# An antibody Fv against a Hyphomicrobiales response regulator

Target response regulator: MRRQSHKSTETISGLSVFVVEDEGVIAMQLEDSLIEAGCEVVGPAMRLKVAQRMVEADTKVGVAVLDVNLGDATVFPIAESLQDMGIPIVFATGYGREGVPYEWTRYPILQKPYTARQIEEAILTVIATE

Starting Fv, numbered sequentially along each chain: VH: QVQLQQSGAELVRPGTSVKISCKASGYVSSSIWFGWVKQRPGHGLEWIGDIQLATGTTNYNEKFKGKATLTADTSSSTAYMQLSSLTSEDSAVYFCATYTFLSTYWGQGTTLTVSS VL: DIQMTQSSSSFSVSLGDRTTITCKASEDIGKYLAWFQQKPGNAPRLLISGAHKLQTGVPSRFSGSGSGKDYTLSITSLQTEDVATYYCQQLLKLPPTFGGGTKLEIK

Modelled complex:
């Protein structure tokens, strides 16, 4: 993956969003919300190995939305790769902030369930911090 | 880029309280965390706690529970640390710091002198 | 709490030499480690994150390595501006503890 250039900090329309989420209903709802907001969705990847293969592809991504827990694995190997590429990250969790390494708390962490507005605001926040 | 400006040096008597501020400017997300660090002469750095700007959610180092109270004002992007029941052991430089996913930003430090 | 140990409190090193500063964690911290430089009267400055990731604006003579419990900050071709105290910090668990610091001095 490589960072997408996105010059607006007031809209997420036109962003390519990488989604890693292991719960199919949540993944579909997130994808629908992002498409409605004018985004392109990369994924959703529902498993760590699938997400790892997608990170290795030559795809431009403006932001990633990462579920912390992917069944029996965590998303942090993916997060590290994306951080190295300069790609902004938003985390989502069903378990609260416990179990998130302190280093990753610098990114927005949304508690599931979250609304379409909450995810859009979090994305705007991380693309604007640049 | 984030810039952190701390309140000025304090000279206070033992047994009193003091409140140190840390104002963030620049591209500041309300979801950021302000961390607080103590440095005494001849001692290293000690992490005191942190606070999330938007929610007021706090984490404390157990060593500083009861000594430090962290608050934040979202509208002014300012974090506060109150130190209570001051003793000479509280004489130190206190730093605030915040992190973005690209970098760590530190305030200039606030020197606290507790003198009888 | 995770204890961070920097076994040397100070080093004396000649200009142009290579030096290393070590940091040992009391448990595996999975490369969640940062290195800071601090000069007297200044705030700490982040040099290295993720055990090995050089921060923007930090000279390439600085490097970090290690895994598990054992971590190293290396400085090649030591310069006068590198005279400072260096701290490690673990960033895995609360509280994110610092090492005791290592002061570099010039011979």
């Amino acid at each position: 993956m490589r960072r997408q250039s996105h010059k607006s900090t007031e809209t997420i329309s036109g962003l390519s969003v990488f989604v890693v989420e292991d719960e199919g209903v949540i993944a579909m709802q997130l994808e629908d919300s992002l498409i409605e907001a004018g985004c392109e969705v990369v994924g959703p990847a529902m498993r760590l190995k699938v997400a790892q293969r997608m990170v290795e592809a030559d795809t431009k991504v403006g932001v990633a939305v990462l579920d912390v827990n992917l069944g029996d694995a965590t998303v942090f190997p993916i997060a590290e790769s994306l951080q190295d590429m300069g790609i902004p990250i938003v985390f989502a969790t069903g378990y609260g902030r416990e179990g998130v390494p302190y280093e990753w708390t610098r990114y927005p962490i949304l508690q599931k369930p979250y609304t379409a507005r909450q995810i859009e605001e979090a994305i705007l926040t991380v693309i604007a911090t640049e | 880029q984030v810039q952190l400006q701390q309140s000025g040096a304090e000279l206070v008597r033992p047994g009193t309280s003091v409140k140190i501020s840390c104002k963030a400017s620049g591209y500041v997300s309300s979801s950021i965390w302000f961390g607080w660090v103590k440095q005494r002469p001849g001692h290293g750095l000690e992490w005191i706690g942190d606070i999330q700007l938007a929610t007021g959610t706090t984490n404390y180092n157990e060593k500083f529970k009861g000594k430090a109270t962290l608050t934040a004002d979202t509208s002014s992007s300012t974090a506060y640390m109150q130190l209570s029941s001051l003793t000479s052991e509280d004489s130190a430089v206190y730093f605030c710091a915040t992190y973005t996913f690209l970098s760590t930003y530190w305030g200039q430090g606030t020197t606290l002198t507790v003198s009888s | 709490d995770i204890q961070m140990t920097q076994s040397s409190s100070s080093f004396s090193v000649s200009l142009g030499d290579r030096t290393t500063i070590t940091c040992k964690a009391s448990e595996d911290i999975g490369k969640y480690l940062a290195w800071f430089q601090q000069k007297p009267g200044n705030a700490p400055r982040l040099l290295i994150s993720g055990a090995h990731k050089l921060q923007t604006g930090v000279p390439s003579r600085f490097s970090g390595s290690g895994s598990g419990k054992d971590y190293t900050l290396s400085i090649t071709s030591l310069q006068t501006e590198d005279v400072a105290t260096y701290y490690c910090q673990q960033l895995l668990k609360l509280p994110p503890t610092f090492g005791g610091g290592t002061k570099l001095e010039i011979k």

No binder here has been made or tested; all structures and binding effects are computed predictions.

## CDR-H3 and the light-chain contacts

Trial 1. True or false: heavy F101I with light Y32I strengthens binding.

Prediction: False; binding gets much weaker. Heavy F101 rests against target R106, Y107, V126, T129 and E130, whereas isoleucine reaches only Y107. Light I32 still touches target P101 and E103 but loses the tyrosine's packing and hydrogen bond with W104. Light K53 also loses its salt bridge to target E80. The smaller side chains probably cover too little surface, though their effects cannot be separated.

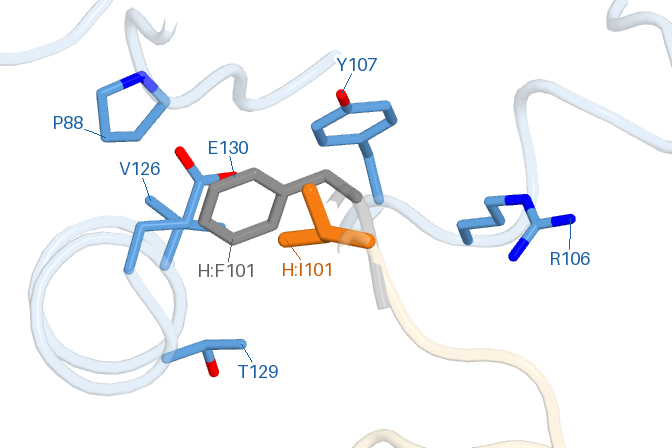
Heavy F101I near target R106, Y107 and V126, with the old side chain gray, the new one orange and target residues blue. The close-ups each come from a single predicted structure, whose polar contacts are dashed; the description keeps to bonds found in a majority of the models.

Trial 2. How would you characterise the impact of heavy F101I with light Y32D on the bound state?

Prediction: It is greatly destabilised. The same aromatic rings are removed, and the model finds no reliable binding position. Aspartate may also be repelled by target E103, which light Y32 normally touches.

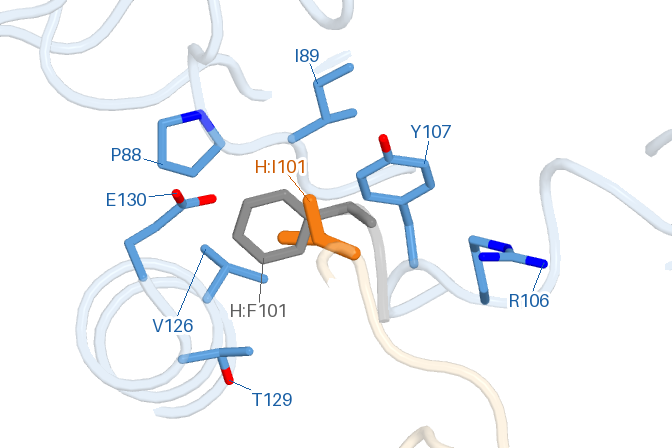
Heavy F101I with target R106, Y107, V126 and T129.

Trial 3. Would you keep or drop heavy T100N with heavy F101Y?

Prediction: Either way; binding hardly shifts, so the starting design stays. Heavy N100 only grazes target R106, losing the threonine's backbone hydrogen bond. Heavy Y101 makes a backbone bond to R106 instead, still packs against target Y107 and V126, and hydrogen-bonds to the backbone of T125 and V126. Gains and losses may cancel.

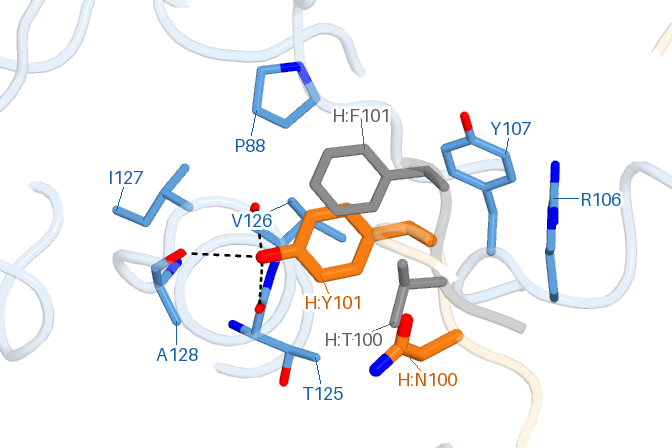
Heavy F101Y and T100N near target R106, Y107, T125 and V126.

Trial 4. Does heavy T100V with heavy L102A weaken binding?

Prediction: No, binding looks unaffected, and neither substitution is retained. Heavy V100 gives up the bond to target R106 and merely brushes T129, while heavy F101 stops packing against R106. Heavy L102 had no stable contact, and alanine only skims target Q83 and Y107. Neither original side chain appears essential.

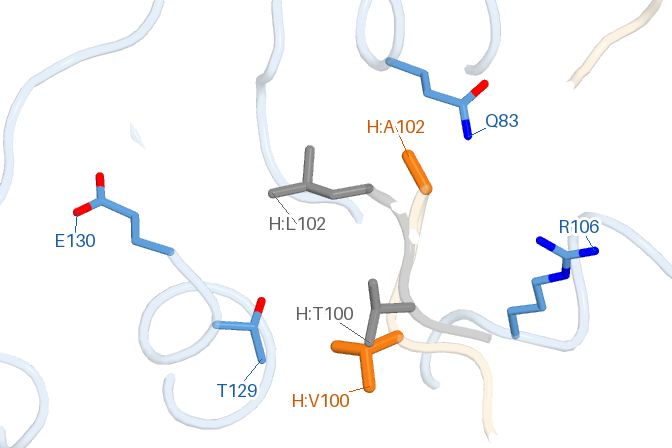
Heavy L102A and T100V with target Q83, R106 and T129.

Trial 5. Is the variant with heavy T100E and light P96M a stronger binder?

Prediction: No, it is a far weaker one. Heavy T100 bonded to target R106 and light P96 lay against target Y102, but the variant has no dependable placement. Replacing a rigid proline may disturb CDR-L3, or the added charge may fit poorly.

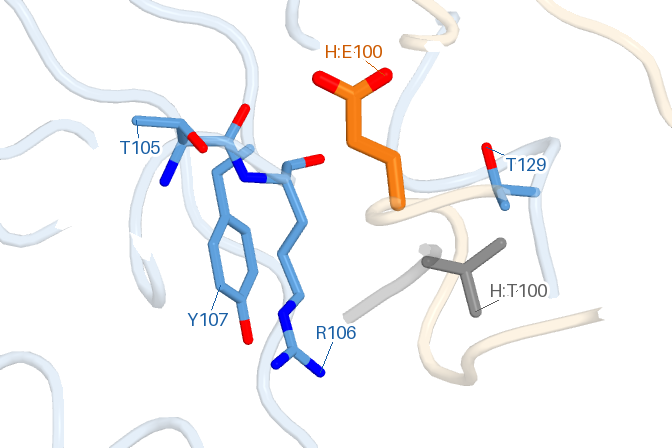
Heavy T100E, with the variant laid onto the earlier design's pose, near target T105, R106 and Y107.

## The light-chain loops and heavy-chain tyrosines

Trial 6. If light K53W and light L91E were adopted, would they be worth keeping?

Prediction: No, binding declines steeply, and the complex cannot be placed with confidence. Light K53 forms salt bridges with target E80 and D84 and a hydrogen bond with Q83. Light L91 packs against target Y102 and E103 and pairs with their backbone. Removing a positive charge and adding a negative one probably suits this acidic surface badly.

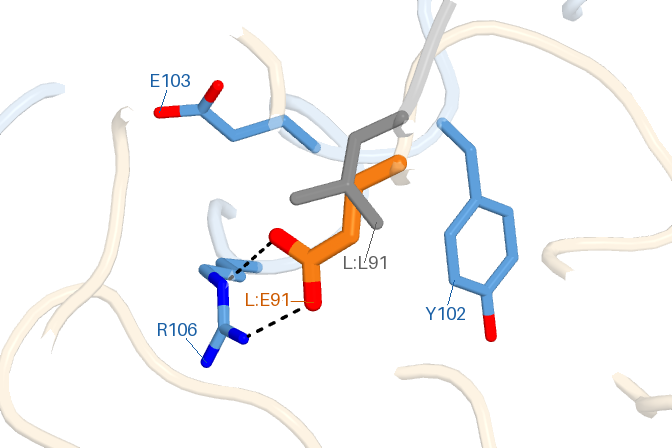
Light L91E beside target Y102, E103 and R106.

Trial 7. True or false: heavy Y27R with heavy Y99F strengthens binding.

Prediction: False; binding is essentially unchanged, and the starting design stays. Heavy position 27 trades target T129 for E130, while heavy F99 keeps target R106 but leaves Y102. Heavy W33 moves from target R97 to R106, which loses its bond to heavy T100 and its packing with heavy F101. This region seems to tolerate rearrangement.

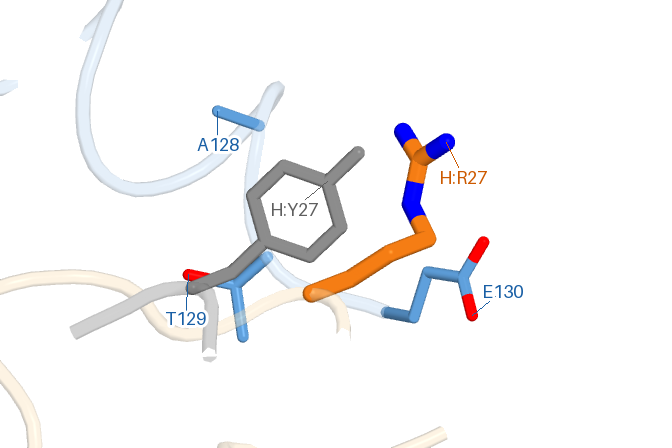
Heavy Y27R near target A128, T129 and E130.

Trial 8. How would you characterise the impact of light L91W with light L92K on the bound state?

Prediction: It is destabilised. The leucines pack against target P101, Y102 and E103 and make backbone bonds with the latter two. In the variant those bonds vanish and the binder shifts: light W91 meets target E103 and R106, and light K92 forms a salt bridge with E103. Heavy W47 and Y99 also leave target Y102. New contacts from heavy S29, W33 and T57 apparently cannot compensate.

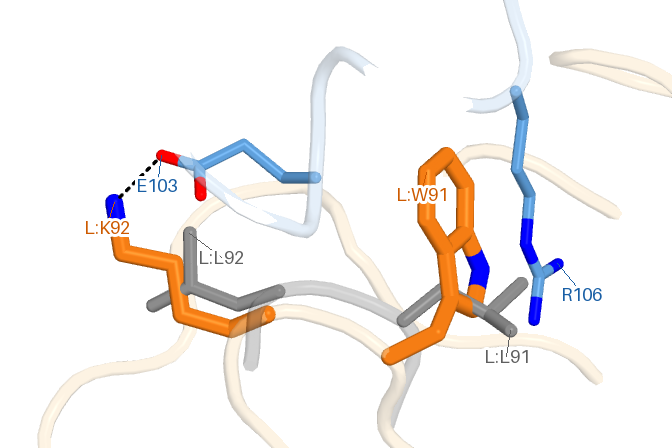
Light L91W and L92K near target E103 and R106, with the old binder laid onto the new pose.

Trial 9. Would you keep or drop light Y32R with light H52R?

Prediction: Drop it; binding suffers badly. Light R32 gains salt bridges to target E80 and E103 but loses W104, while light K53 loses its own bridge to E80. Light H52 grazed target E80, and arginine there finds no lasting partner. Heavy T100 and F101 also lose their hold on target R106. Complementary charge seems a poor replacement for the tyrosine's fit, although light R52 may share the blame.

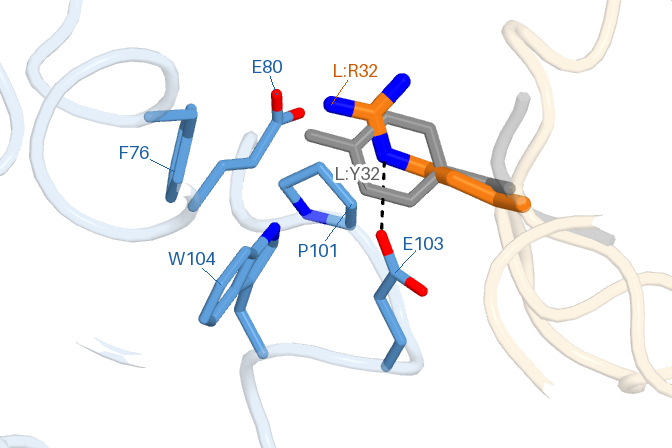
Light Y32R among target E80, P101, E103 and W104.

## The heavy-chain loops, CDR-L2 and CDR-L3

Trial 10. Does heavy S29N with heavy T100N weaken binding?

Prediction: No, it strengthens it, and this becomes the best design so far. Heavy N29, like the serine, only brushes target T125 and T129. Heavy N100 again loses the backbone bond to target R106. These contacts do not explain the gain, and neither substitution is tried alone.

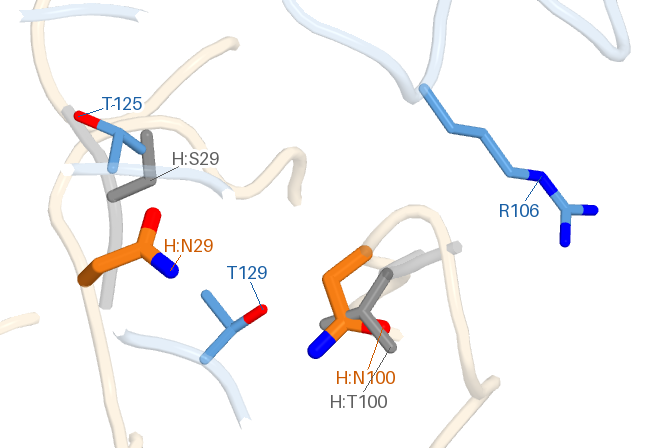
Heavy S29N and T100N with target R106, T125 and T129.

Trial 11. Is the variant with light L92T and light L94F a stronger binder than the best design so far?

Prediction: No, it is much weaker. Light T92 keeps the backbone bond to target Y102 but no longer packs against P101. Light F94 touches target Y102, as the leucine did. Lost nonpolar contact or an awkwardly large ring could contribute, but the visible change is small for such a drop.

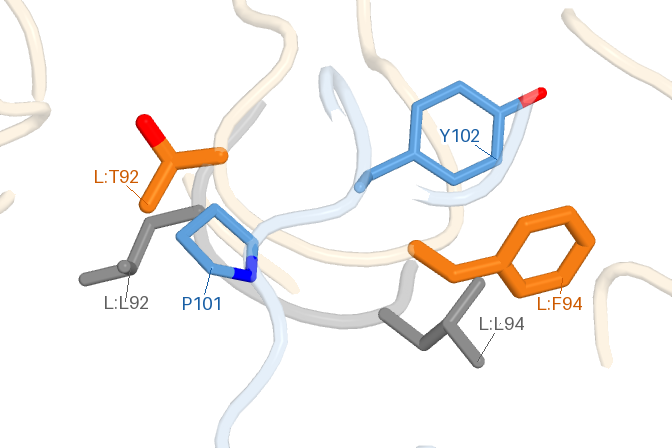
Light L92T and L94F beside target P101 and Y102.

Trial 12. If heavy N29R and light L92Y were adopted, would they be worth keeping?

Prediction: No, binding declines. Heavy position 29 stays peripheral, skimming target A128 and T129 instead of T125 and T129. Light Y92 preserves both the packing against target P101 and the backbone bond to Y102. The contacts leave this loss unexplained.

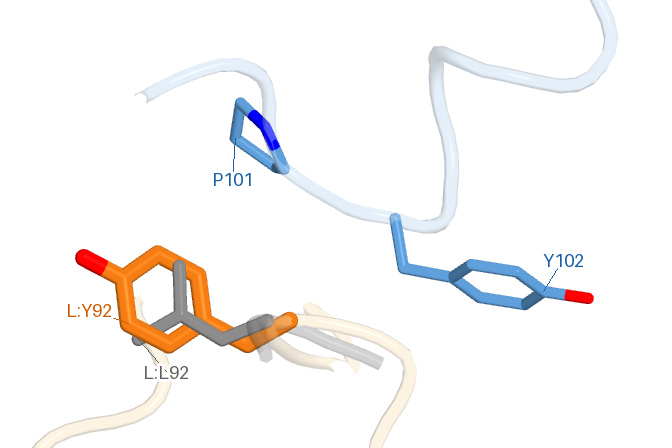
Light L92Y next to target P101 and Y102.

Trial 13. True or false: light G50K with light K53H strengthens binding.

Prediction: False; binding gets weaker. Light G50 scarcely meets target E103, whereas lysine forms a salt bridge with it, packs against E80 and W104, and hydrogen-bonds to Q83. However, light H53 only grazes target D84, giving up the bridges to E80 and D84. The positive charge may be better placed at light position 53.

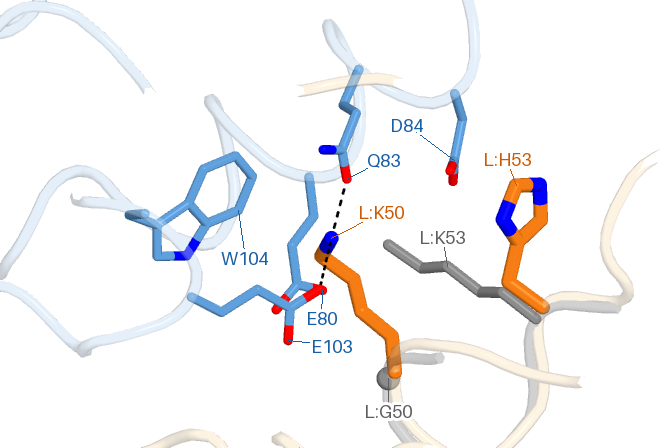
Light G50K and K53H with target E80, Q83, D84 and E103.

Trial 14. How would you characterise the impact of heavy D50E with heavy L102V on the bound state?

Prediction: It is stabilised, and both substitutions are carried forward. Heavy E50 keeps the aspartate's hydrogen bond to target Y102 and adds packing, plausibly through its extra methylene. Heavy V102, like the leucine, has no stable target contact. Heavy N29 gains a hydrogen bond to target T129, while heavy W47 leaves target Y102. The credit belongs to the pair.

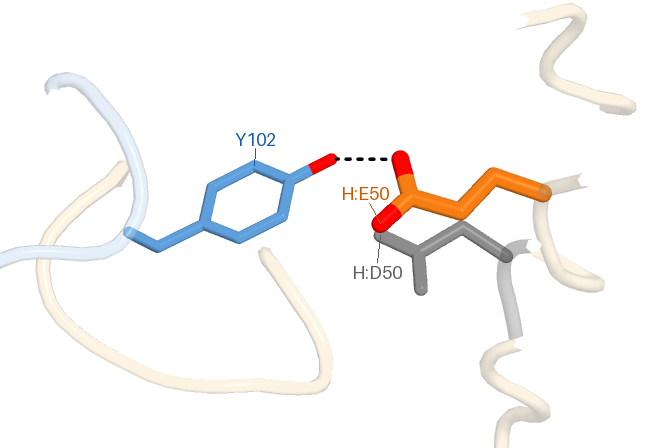
Heavy D50E beside target Y102.

## What this target wants from a binder

The best design overall carries heavy S29N, D50E, T100N and L102V, with the light chain unchanged. Its interface is confidently modelled, and it is predicted to bind better than the start.

Final Fv: VH: QVQLQQSGAELVRPGTSVKISCKASGYVNSSIWFGWVKQRPGHGLEWIGEIQLATGTTNYNEKFKGKATLTADTSSSTAYMQLSSLTSEDSAVYFCATYNFVSTYWGQGTTLTVSS VL: DIQMTQSSSSFSVSLGDRTTITCKASEDIGKYLAWFQQKPGNAPRLLISGAHKLQTGVPSRFSGSGSGKDYTLSITSLQTEDVATYYCQQLLKLPPTFGGGTKLEIK

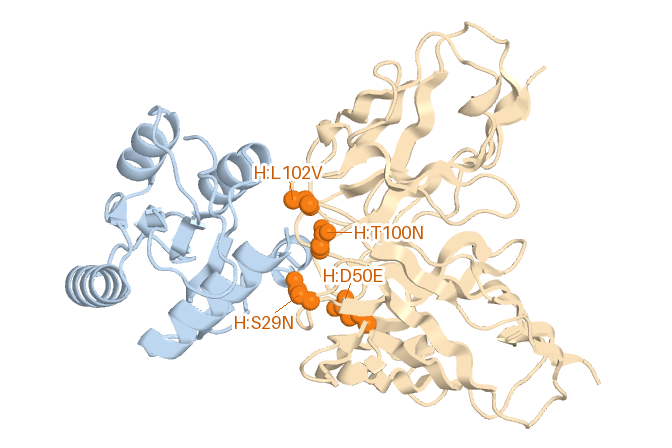
The whole final complex, with the target pale blue, the binder pale orange and side chains that differ from the start as orange spheres.

The predictions favor surrounding target Y102 with backbone hydrogen bonds from light L91 and L92, nonpolar packing from light L91, L94 and P96, and a hydrogen bond from heavy E50. They favor tyrosine at light 32 against target P101, E103 and W104, and lysine at light 53 for target E80 and D84.

Heavy 101 appears to need an aromatic ring, phenylalanine or tyrosine, against target Y107 and V126. Heavy Y27 and N29 add hydrogen bonds near target A128 and T129, and heavy 27, 99, 100 and 102 tolerate some variation.

Because substitutions come in pairs, the cautions are inferences. The predictions argue against shrinking the aromatic anchors, putting acidic residues near target E103, remodelling CDR-L3, or trading established contacts for new salt bridges.